User: The target is the sulfur carrier subunit of molybdopterin synthase from Actinomycetes.

Target sequence: MKTVQTTETAVVTLTVRYFAAAKAAAGTAEEQLEVPAGATIDEALAAARSRHDTEFARVLERCSFLLDEVAVRDKSQVVHEGATLDVLPPFAGG

Starting nanobody: QVQLVESGGGSVQAGGSLRLSCAASGKTLGSYIVGWFRQAPGKEREGVAALFPILDETYYADSVKGRFTVSLDNAKNTVYLQMNSLKPEDTALYYCAAVDIRNWDGDSPEGFDYWGQGTQVTVSA

This is the structural model for those sequences.
């Protein structure tokens, strides 16, 4: 059993789902991330980048996102406990 | 569960315009990715345009950018492909295709679950 050491900031857990080229780059269809409570979508994406390689980071730069099935217009939006973040690469045509 | 019917194909001289329609029934397309594909004789089926309604985003192949426009009429549950400044190279069988965004696994034809039967576009010089 892992011991989580927290001082005053709780963590929230979100599920990140990867589609198409983002799934290939991530090597998985989904993963869970723990981020500090109050973290933004940008900060969650930074946490995701730190778990993957340079190619993933390159793909991620071109992606659009849904948070709980709503299009993300502002990545400064805070993620909540149990949120789902969908990572949608641009359509390449084939 | 989703049925797609294309219409609007035909013959036109180079420089002309056509509007293709893809009428959907069974489910509304709001949570779907809708793509237009085309296949010319002797060539592989290629993506032409796509619409991500939930993201309000569109994609166009380089060969058609600035000439083709994809749109959705929610009330009619119909996707249109407006094709302007047509060239002989645009001659092909055009298909619309759809996939629920939850099942999207790639941009190639294999990534789409529902297909129309196709409508022919012929552009003469």
């Amino acid at each position: 059993m892992k011991t989580v050491q927290t001082t005053e900031t709780a963590v929230v857990t979100l599920t990140v789902r990867y589609f198409a080229a983002a799934k290939a780059a991530a090597g998985t269809a989904e993963e869970q991330l723990e981020v500090p409570a109050g973290a933004t979508i940008d900060e969650a994406l930074a946490a995701a980048r730190s778990r993957h390689d340079t190619e993933f980071a390159r793909v991620l730069e071109r992606c659009s996102f849904l948070l709980d099935e709503v299009a993300v217009r502002d990545k400064s939006q805070v993620v909540h406990e149990g949120a789902t973040l969908d990572v949608l690469p641009p359509f390449a045509g084939g | 569960q989703v049925q797609l019917v294309e219409s609007g194909g035909g013959s036109v001289q180079a420089g002309g315009s056509l509007r293709l329609s893809c009428a959907a029934s069974g489910k509304t397309l709001g949570s779907y990715i809708v793509g237009w594909f085309r296949q010319a004789p002797g060539k592989e089926r290629e993506g032409v345009a796509a619409l991500f309604p939930i993201l309000d985003e569109t994609y166009y192949a380089d060969s058609v950018k600035g000439r083709f426009t994809v749109s959705l009429d929610n009330a009619k549950n119909t996707v249109y492909l407006q094709m302007n400044s047509l060239k002989p190279e645009d001659t092909a069988l055009y298909y619309c295709a759809a996939v629920d965004i939850r099942n999207w696994d790639g941009d190639s034809p294999e990534g789409f679950d529902y297909w129309g039967q196709g409508t022919q576009v012929t552009v003469s010089a």

Where is the site?

Reply: It spans the target's strand residues Phe19, Ser64, Leu66 and Leu88, helical Lys23, nearby loops, and the tail from Pro89 to Gly94. All structures and binding outcomes here are computed, not measured. Numbering is sequential along each chain, without an antibody scheme, and residues are the binder's unless marked as the target's.

User: Consider tryptophan 104 to asparagine, aspartate 107 to leucine and phenylalanine 112 to isoleucine. Do they raise, lower or preserve binding?

Reply: They lower predicted binding sharply. Originally, these CDR3 residues cover target Phe19, Leu88 and the tail. The mutant cannot be placed reliably, perhaps because two aromatics and a hydrogen-bonding group vanish together.

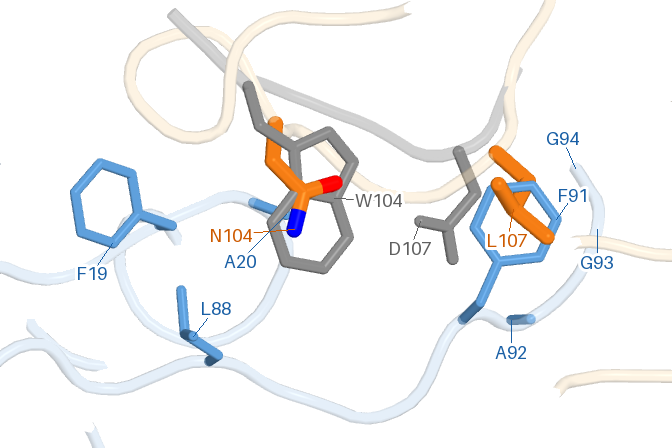
Aspartate 107 to leucine and tryptophan 104 to asparagine, overlaid on the earlier pose near target Phe19 and Phe91 (old gray, new orange, target blue). In every panel, a dashed line is a polar contact in that particular model; some don't hold up in repeat predictions, and the text doesn't count them.

User: Is binding stronger or weaker with aspartate 107 to glutamate and serine 108 to tyrosine?

Reply: Much weaker, as predicted, with no dependable pose. Asp107 hydrogen-bonds to the backbone of target Ala92 and Ser108 meets target Gly94, so larger replacements may crowd the tail.

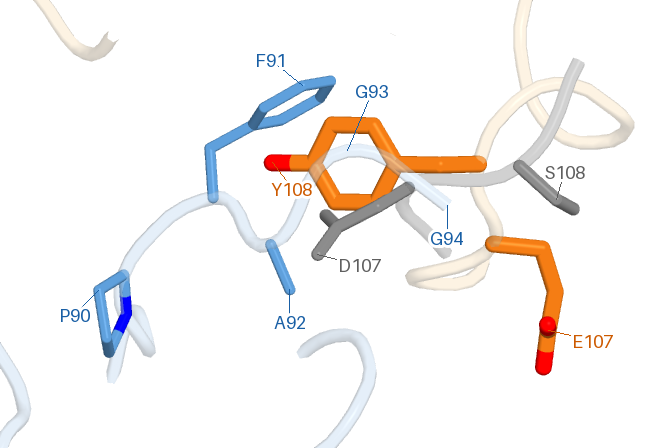
Aspartate 107 to glutamate and serine 108 to tyrosine, overlaid on the earlier pose near target Ala92 and Gly94.

User: Judge tyrosine 59 to phenylalanine with serine 108 to leucine: does binding drop?

Reply: Yes, predicted binding drops steeply. CDR2's Tyr59 hydrogen-bonds to the backbone of target Ala92. Losing its hydroxyl or enlarging residue 108 could hurt, but the mutant's placement is uncertain.

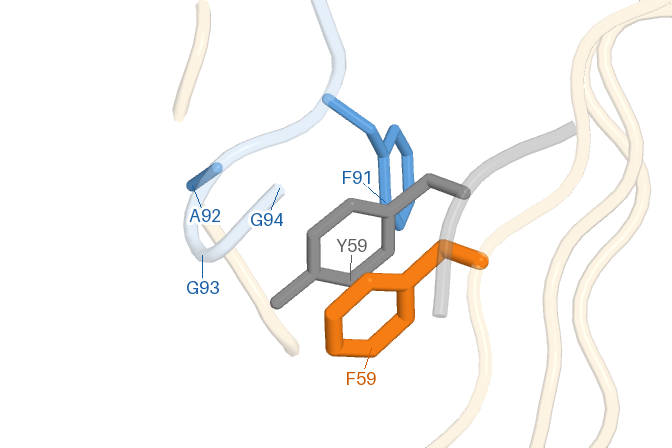
Tyrosine 59 to phenylalanine near target Phe91 and Ala92.

User: What happens with phenylalanine 52 to isoleucine and leucine 55 to valine?

Reply: Predicted binding rises greatly, making this the running best. In CDR2, Ile52 grazes target Pro89 and Phe91, while Val55 keeps target Ser64 and Leu88 but loses target Leu66 and Arg73. Trp104 gains a backbone hydrogen bond with target Ala20 and contact with target Phe91, suggesting that a trimmer CDR2 lets CDR3 settle.

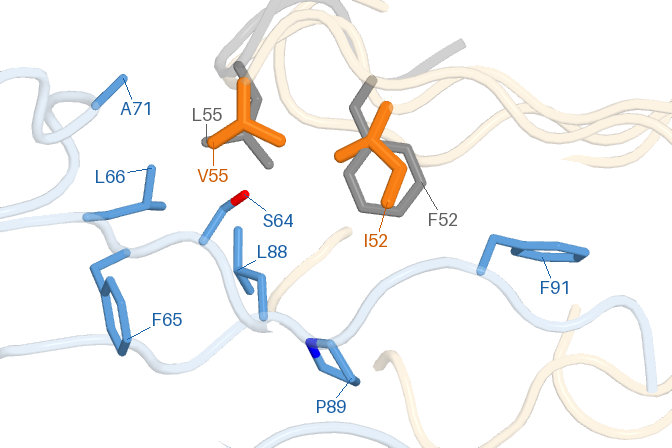
Leucine 55 to valine and phenylalanine 52 to isoleucine near target Ser64, Leu88 and Pro89.

User: Characterise isoleucine 101 to valine with aspartate 107 to threonine.

Reply: Greatly impaired binding is predicted. Val101 meets target Leu88 and Arg102 regains a salt bridge with target Glu69, but Thr107 loses target Gly93 and the bond to target Ala92, plausibly the greater cost.

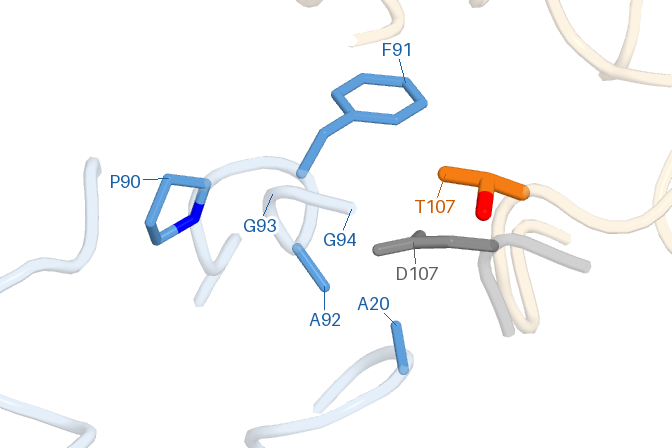
Aspartate 107 to threonine near target Ala92 and Gly93.

User: Consider isoleucine 54 to valine and tryptophan 104 to phenylalanine. Is binding raised, lowered or preserved?

Reply: Greatly lowered, in the prediction. Val54 still touches target Leu66. Phe104 retains target Ala20 but loses target Phe19, Leu88, Pro89 and Phe91, apparently too small to span them.

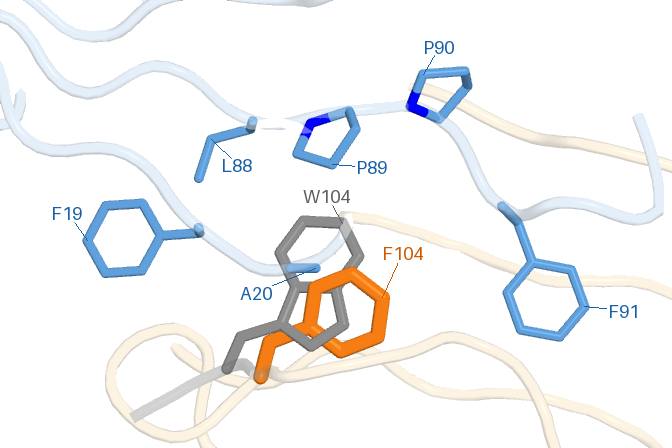
Tryptophan 104 to phenylalanine near target Phe19 and Leu88.

User: Stronger or weaker: aspartate 107 to serine with serine 108 to glycine?

Reply: Weaker, as modelled. Ser107 preserves the bond to target Ala92 but loses target Gly93, and Gly108 makes no lasting contact. CDR2's contacts also shift, and a new salt bridge from Asp56 to target Arg73 seemingly cannot compensate.

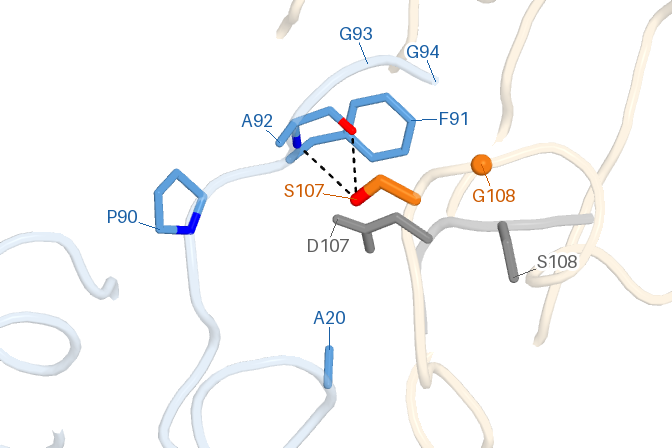
Aspartate 107 to serine and serine 108 to glycine near target Ala92 and Gly94.

User: Judge arginine 102 to leucine, aspartate 105 to glutamate and serine 108 to glycine: does binding drop?

Reply: No, predicted binding climbs, and all three join the running best. Leu102 rests against target Phe19, which arginine only brushes, Glu105 keeps the salt bridge with target Lys23, and Gly108 skims target Gly94. A hydrophobic partner probably suits that aromatic ring, though no mutation is isolated.

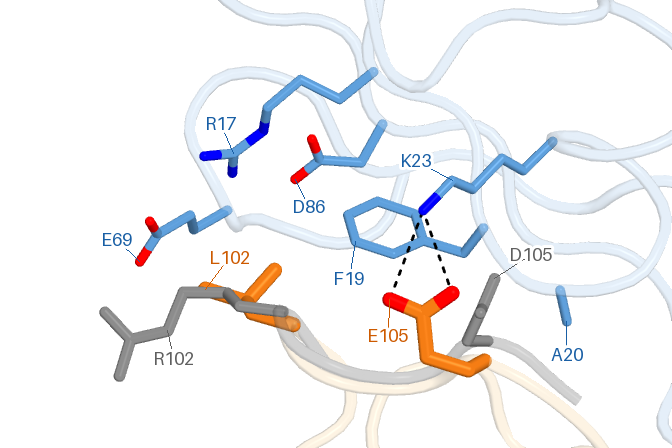
Aspartate 105 to glutamate and arginine 102 to leucine near target Lys23 and Phe19.

User: What happens with glycine 108 to leucine and phenylalanine 112 to leucine?

Reply: Expected binding falls a long way. Leu108 reaches target Phe91, but Leu112 loses it, and Asp107 and Trp104 lose their bonds to target Ala92 and Ala20, respectively. The loop may be displaced.

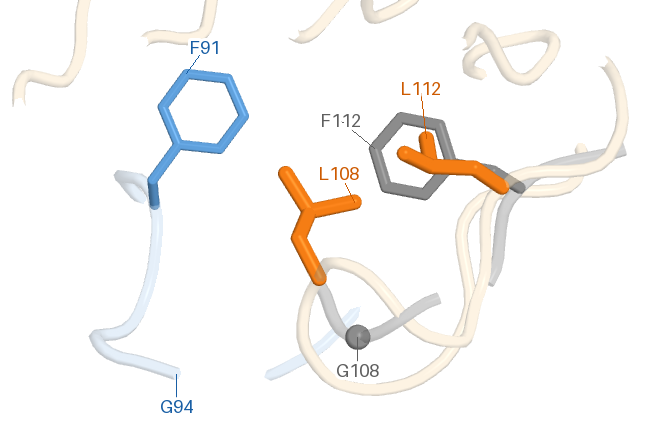
Glycine 108 and phenylalanine 112, each changed to leucine, near target Phe91.

User: Characterise valine 55 to threonine, glutamate 57 to aspartate and tyrosine 59 to asparagine.

Reply: Severely impaired binding is predicted, without a trustworthy pose. Val55 touches target Ser64, Glu57 hydrogen-bonds to it, and Tyr59 lines the tail. Shorter or more polar replacements may undo that support.

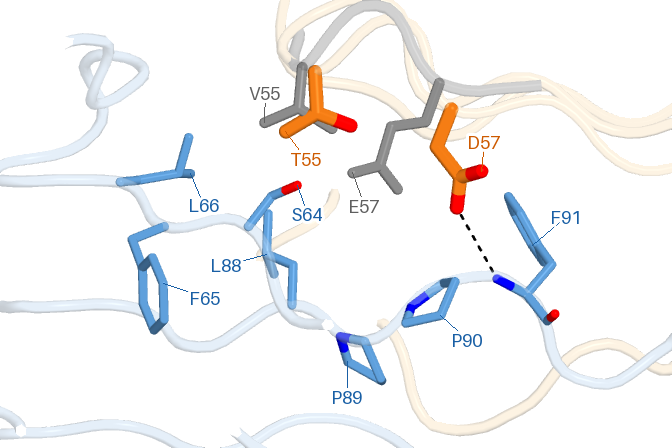
Valine 55 to threonine and glutamate 57 to aspartate near target Ser64.

User: Consider tyrosine 59 to histidine and glycine 106 to asparagine. Do they raise, lower or preserve binding?

Reply: They roughly preserve predicted binding, and the running best stands. His59 keeps the tail contacts and hydrogen-bonds to the backbone of target Phe91, suggesting another polar ring can serve. Asn106 has no stable target contact.

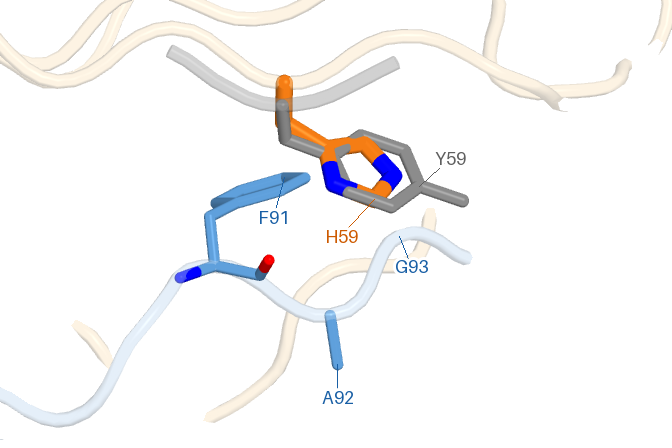
Tyrosine 59 to histidine near target Phe91, Ala92 and Gly93.

User: Stronger or weaker: glutamate 105 to asparagine with aspartate 107 to glycine?

Reply: Far weaker, by prediction. The salt bridge with target Lys23 becomes a hydrogen bond, Gly107 loses the bonds to target Ala92 and Gly93, and Trp104 loses its bond to target Ala20.

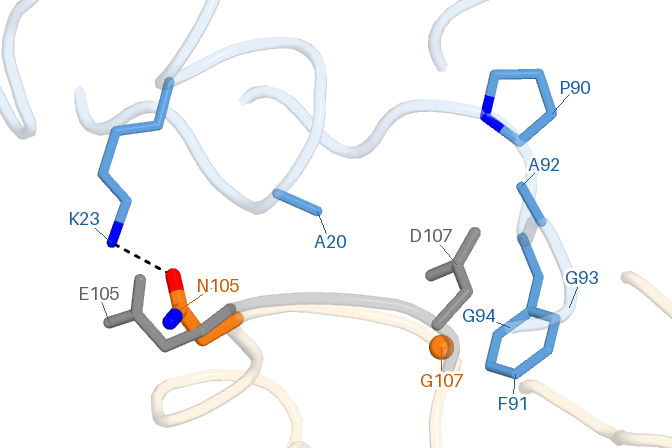
Aspartate 107 to glycine and glutamate 105 to asparagine near target Ala92 and Lys23.

User: Judge leucine 102 to methionine with tryptophan 104 to methionine: does binding drop?

Reply: Yes, computed binding drops heavily. Met102 only grazes target Phe19, and Met104 loses target Leu88 and Phe91. A flexible chain probably replaces tryptophan's broad face poorly.

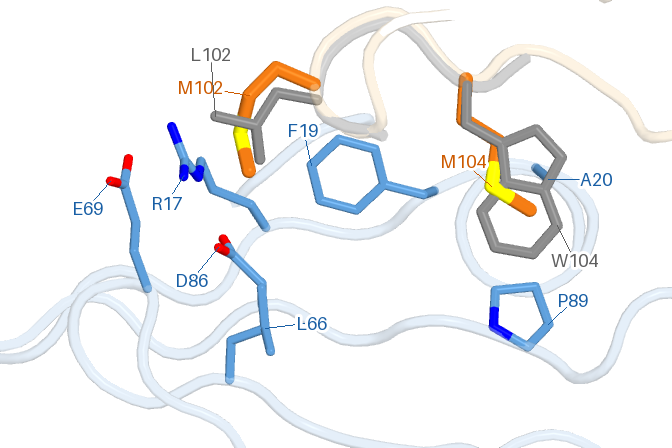
Tryptophan 104 and leucine 102, each changed to methionine, near target Phe19 and Pro89.

User: What happens with alanine 50 to proline and isoleucine 54 to serine?

Reply: Predicted binding plunges, and the pose is unresolved. Ala50 touches target Phe91 and Ile54 covers target Leu66. Proline may distort the backbone, while serine offers little hydrophobic surface.

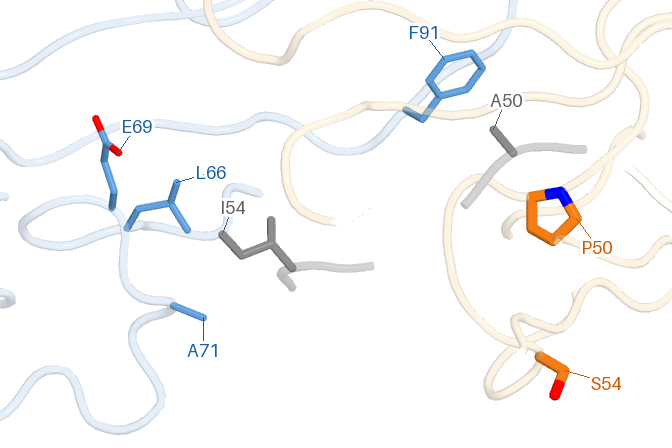
Isoleucine 54 to serine and alanine 50 to proline, overlaid on the earlier pose near target Leu66 and Phe91.

User: Characterise leucine 102 to serine with tryptophan 104 to tyrosine.

Reply: Strongly impaired binding is expected. Ser102 scarcely reaches target Phe19. Tyr104 keeps the backbone bond with target Ala20 but, like phenylalanine and methionine, misses target Leu88 and Phe91.

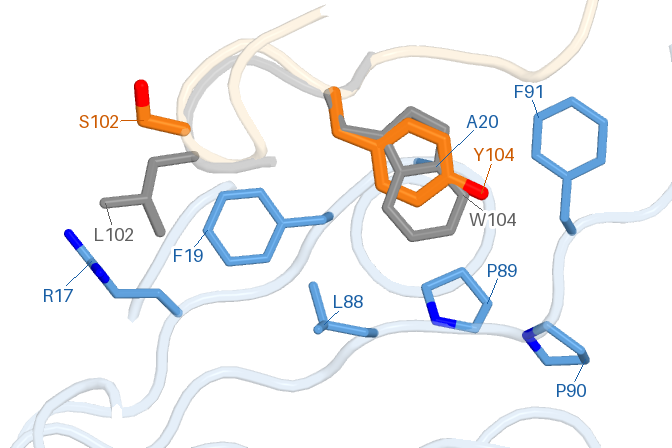
Tryptophan 104 to tyrosine and leucine 102 to serine near target Phe19 and Leu88.

User: Consider leucine 102 to aspartate, glutamate 105 to asparagine and aspartate 107 to glutamate. Is binding raised, lowered or preserved?

Reply: Sharply lowered, as modelled. Asp102 gains a salt bridge with target Arg17, but packing against target Phe19, the bridge to target Lys23 and the bonds to target Ala20 and Ala92 all disappear.

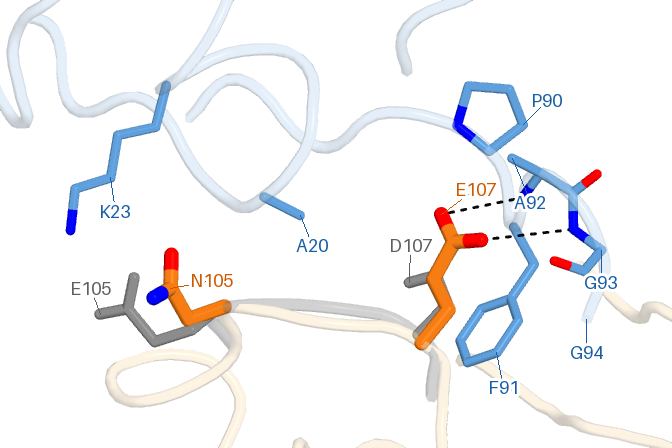
Aspartate 107 to glutamate and glutamate 105 to asparagine near target Gly93 and Lys23.

User: Stronger or weaker: isoleucine 101 to valine with glycine 111 to alanine?

Reply: Stronger, by prediction, so both enter the running best. Val101 still meets target Leu88 and Ala111 has no steady contact, so their own contacts don't explain it. Val55, Leu102 and Trp104 gain target Leu88, Glu69 and Phe19, respectively, perhaps through loop adjustment. This also points to Thr107 as the problem in the earlier Val101 mutant.

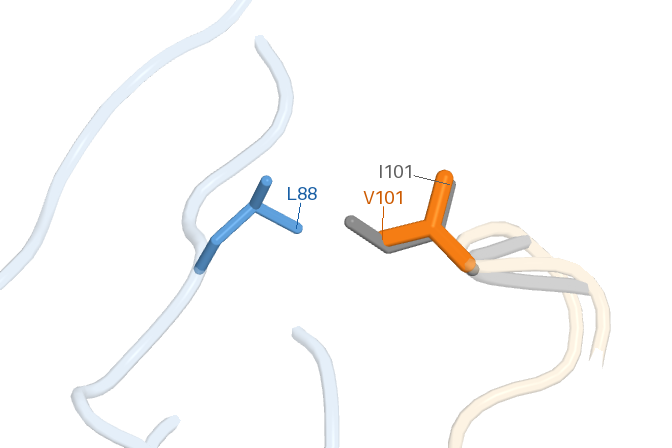
Isoleucine 101 to valine near target Leu88.

User: Judge aspartate 56 to threonine with phenylalanine 112 to tyrosine: does binding drop?

Reply: Yes, predicted binding drops steeply. Thr56 loses a faint contact with target Arg73, and Tyr112 only brushes target Phe91. The added hydroxyl may disturb ring packing, though either mutation could be responsible.

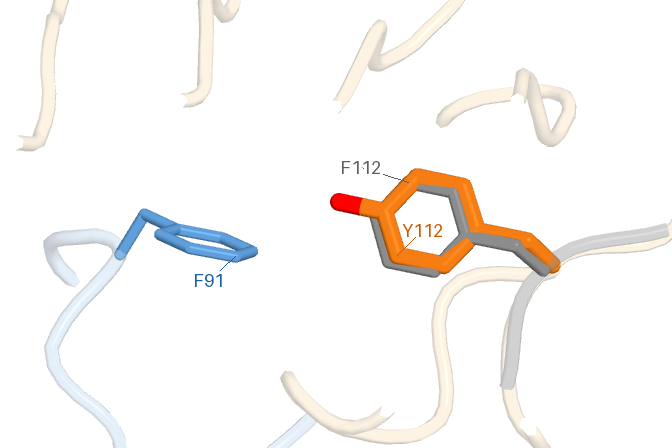
Phenylalanine 112 to tyrosine near target Phe91.

User: Which design is best overall?

Reply: The one carrying Ile52, Val55, Val101, Leu102, Glu105, Gly108 and Ala111. It has a confidently modelled interface and far better predicted binding than the start.

Its sequence: QVQLVESGGGSVQAGGSLRLSCAASGKTLGSYIVGWFRQAPGKEREGVAALIPIVDETYYADSVKGRFTVSLDNAKNTVYLQMNSLKPEDTALYYCAAVDVLNWEGDGPEAFDYWGQGTQVTVSA

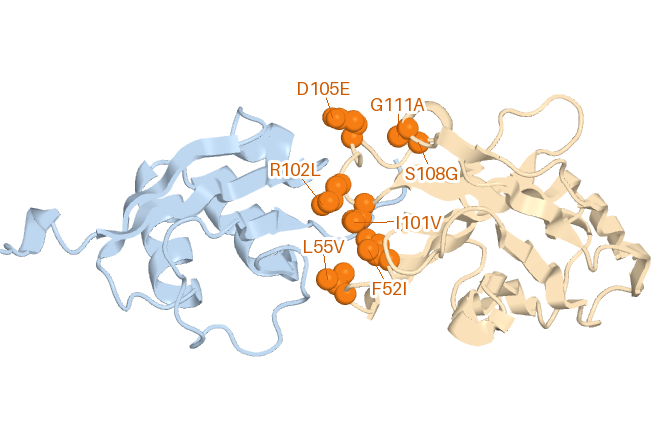
The final complex, with the target pale blue, the binder pale orange and changed side chains as orange spheres.

User: What does this target want from a binder?

Reply: The predictions favor surrounding target Phe91 with Ile33, Ala50, Phe112 and a polar ring, tyrosine or histidine, at 59. They favor tryptophan at 104, spanning target Phe19, Leu88 and the tail, supported by aliphatic side chains at 54, 55, 101 and 102. The preferred polar anchors are an acid at 105 for target Lys23 and aspartate at 107 for the tail's backbone.

They disfavor replacing Trp104, Asp107 or Phe112, adding bulk at 108, and putting small polar residues at the hydrophobic contacts. Because every mutant combines mutations, these single-position preferences remain inferences.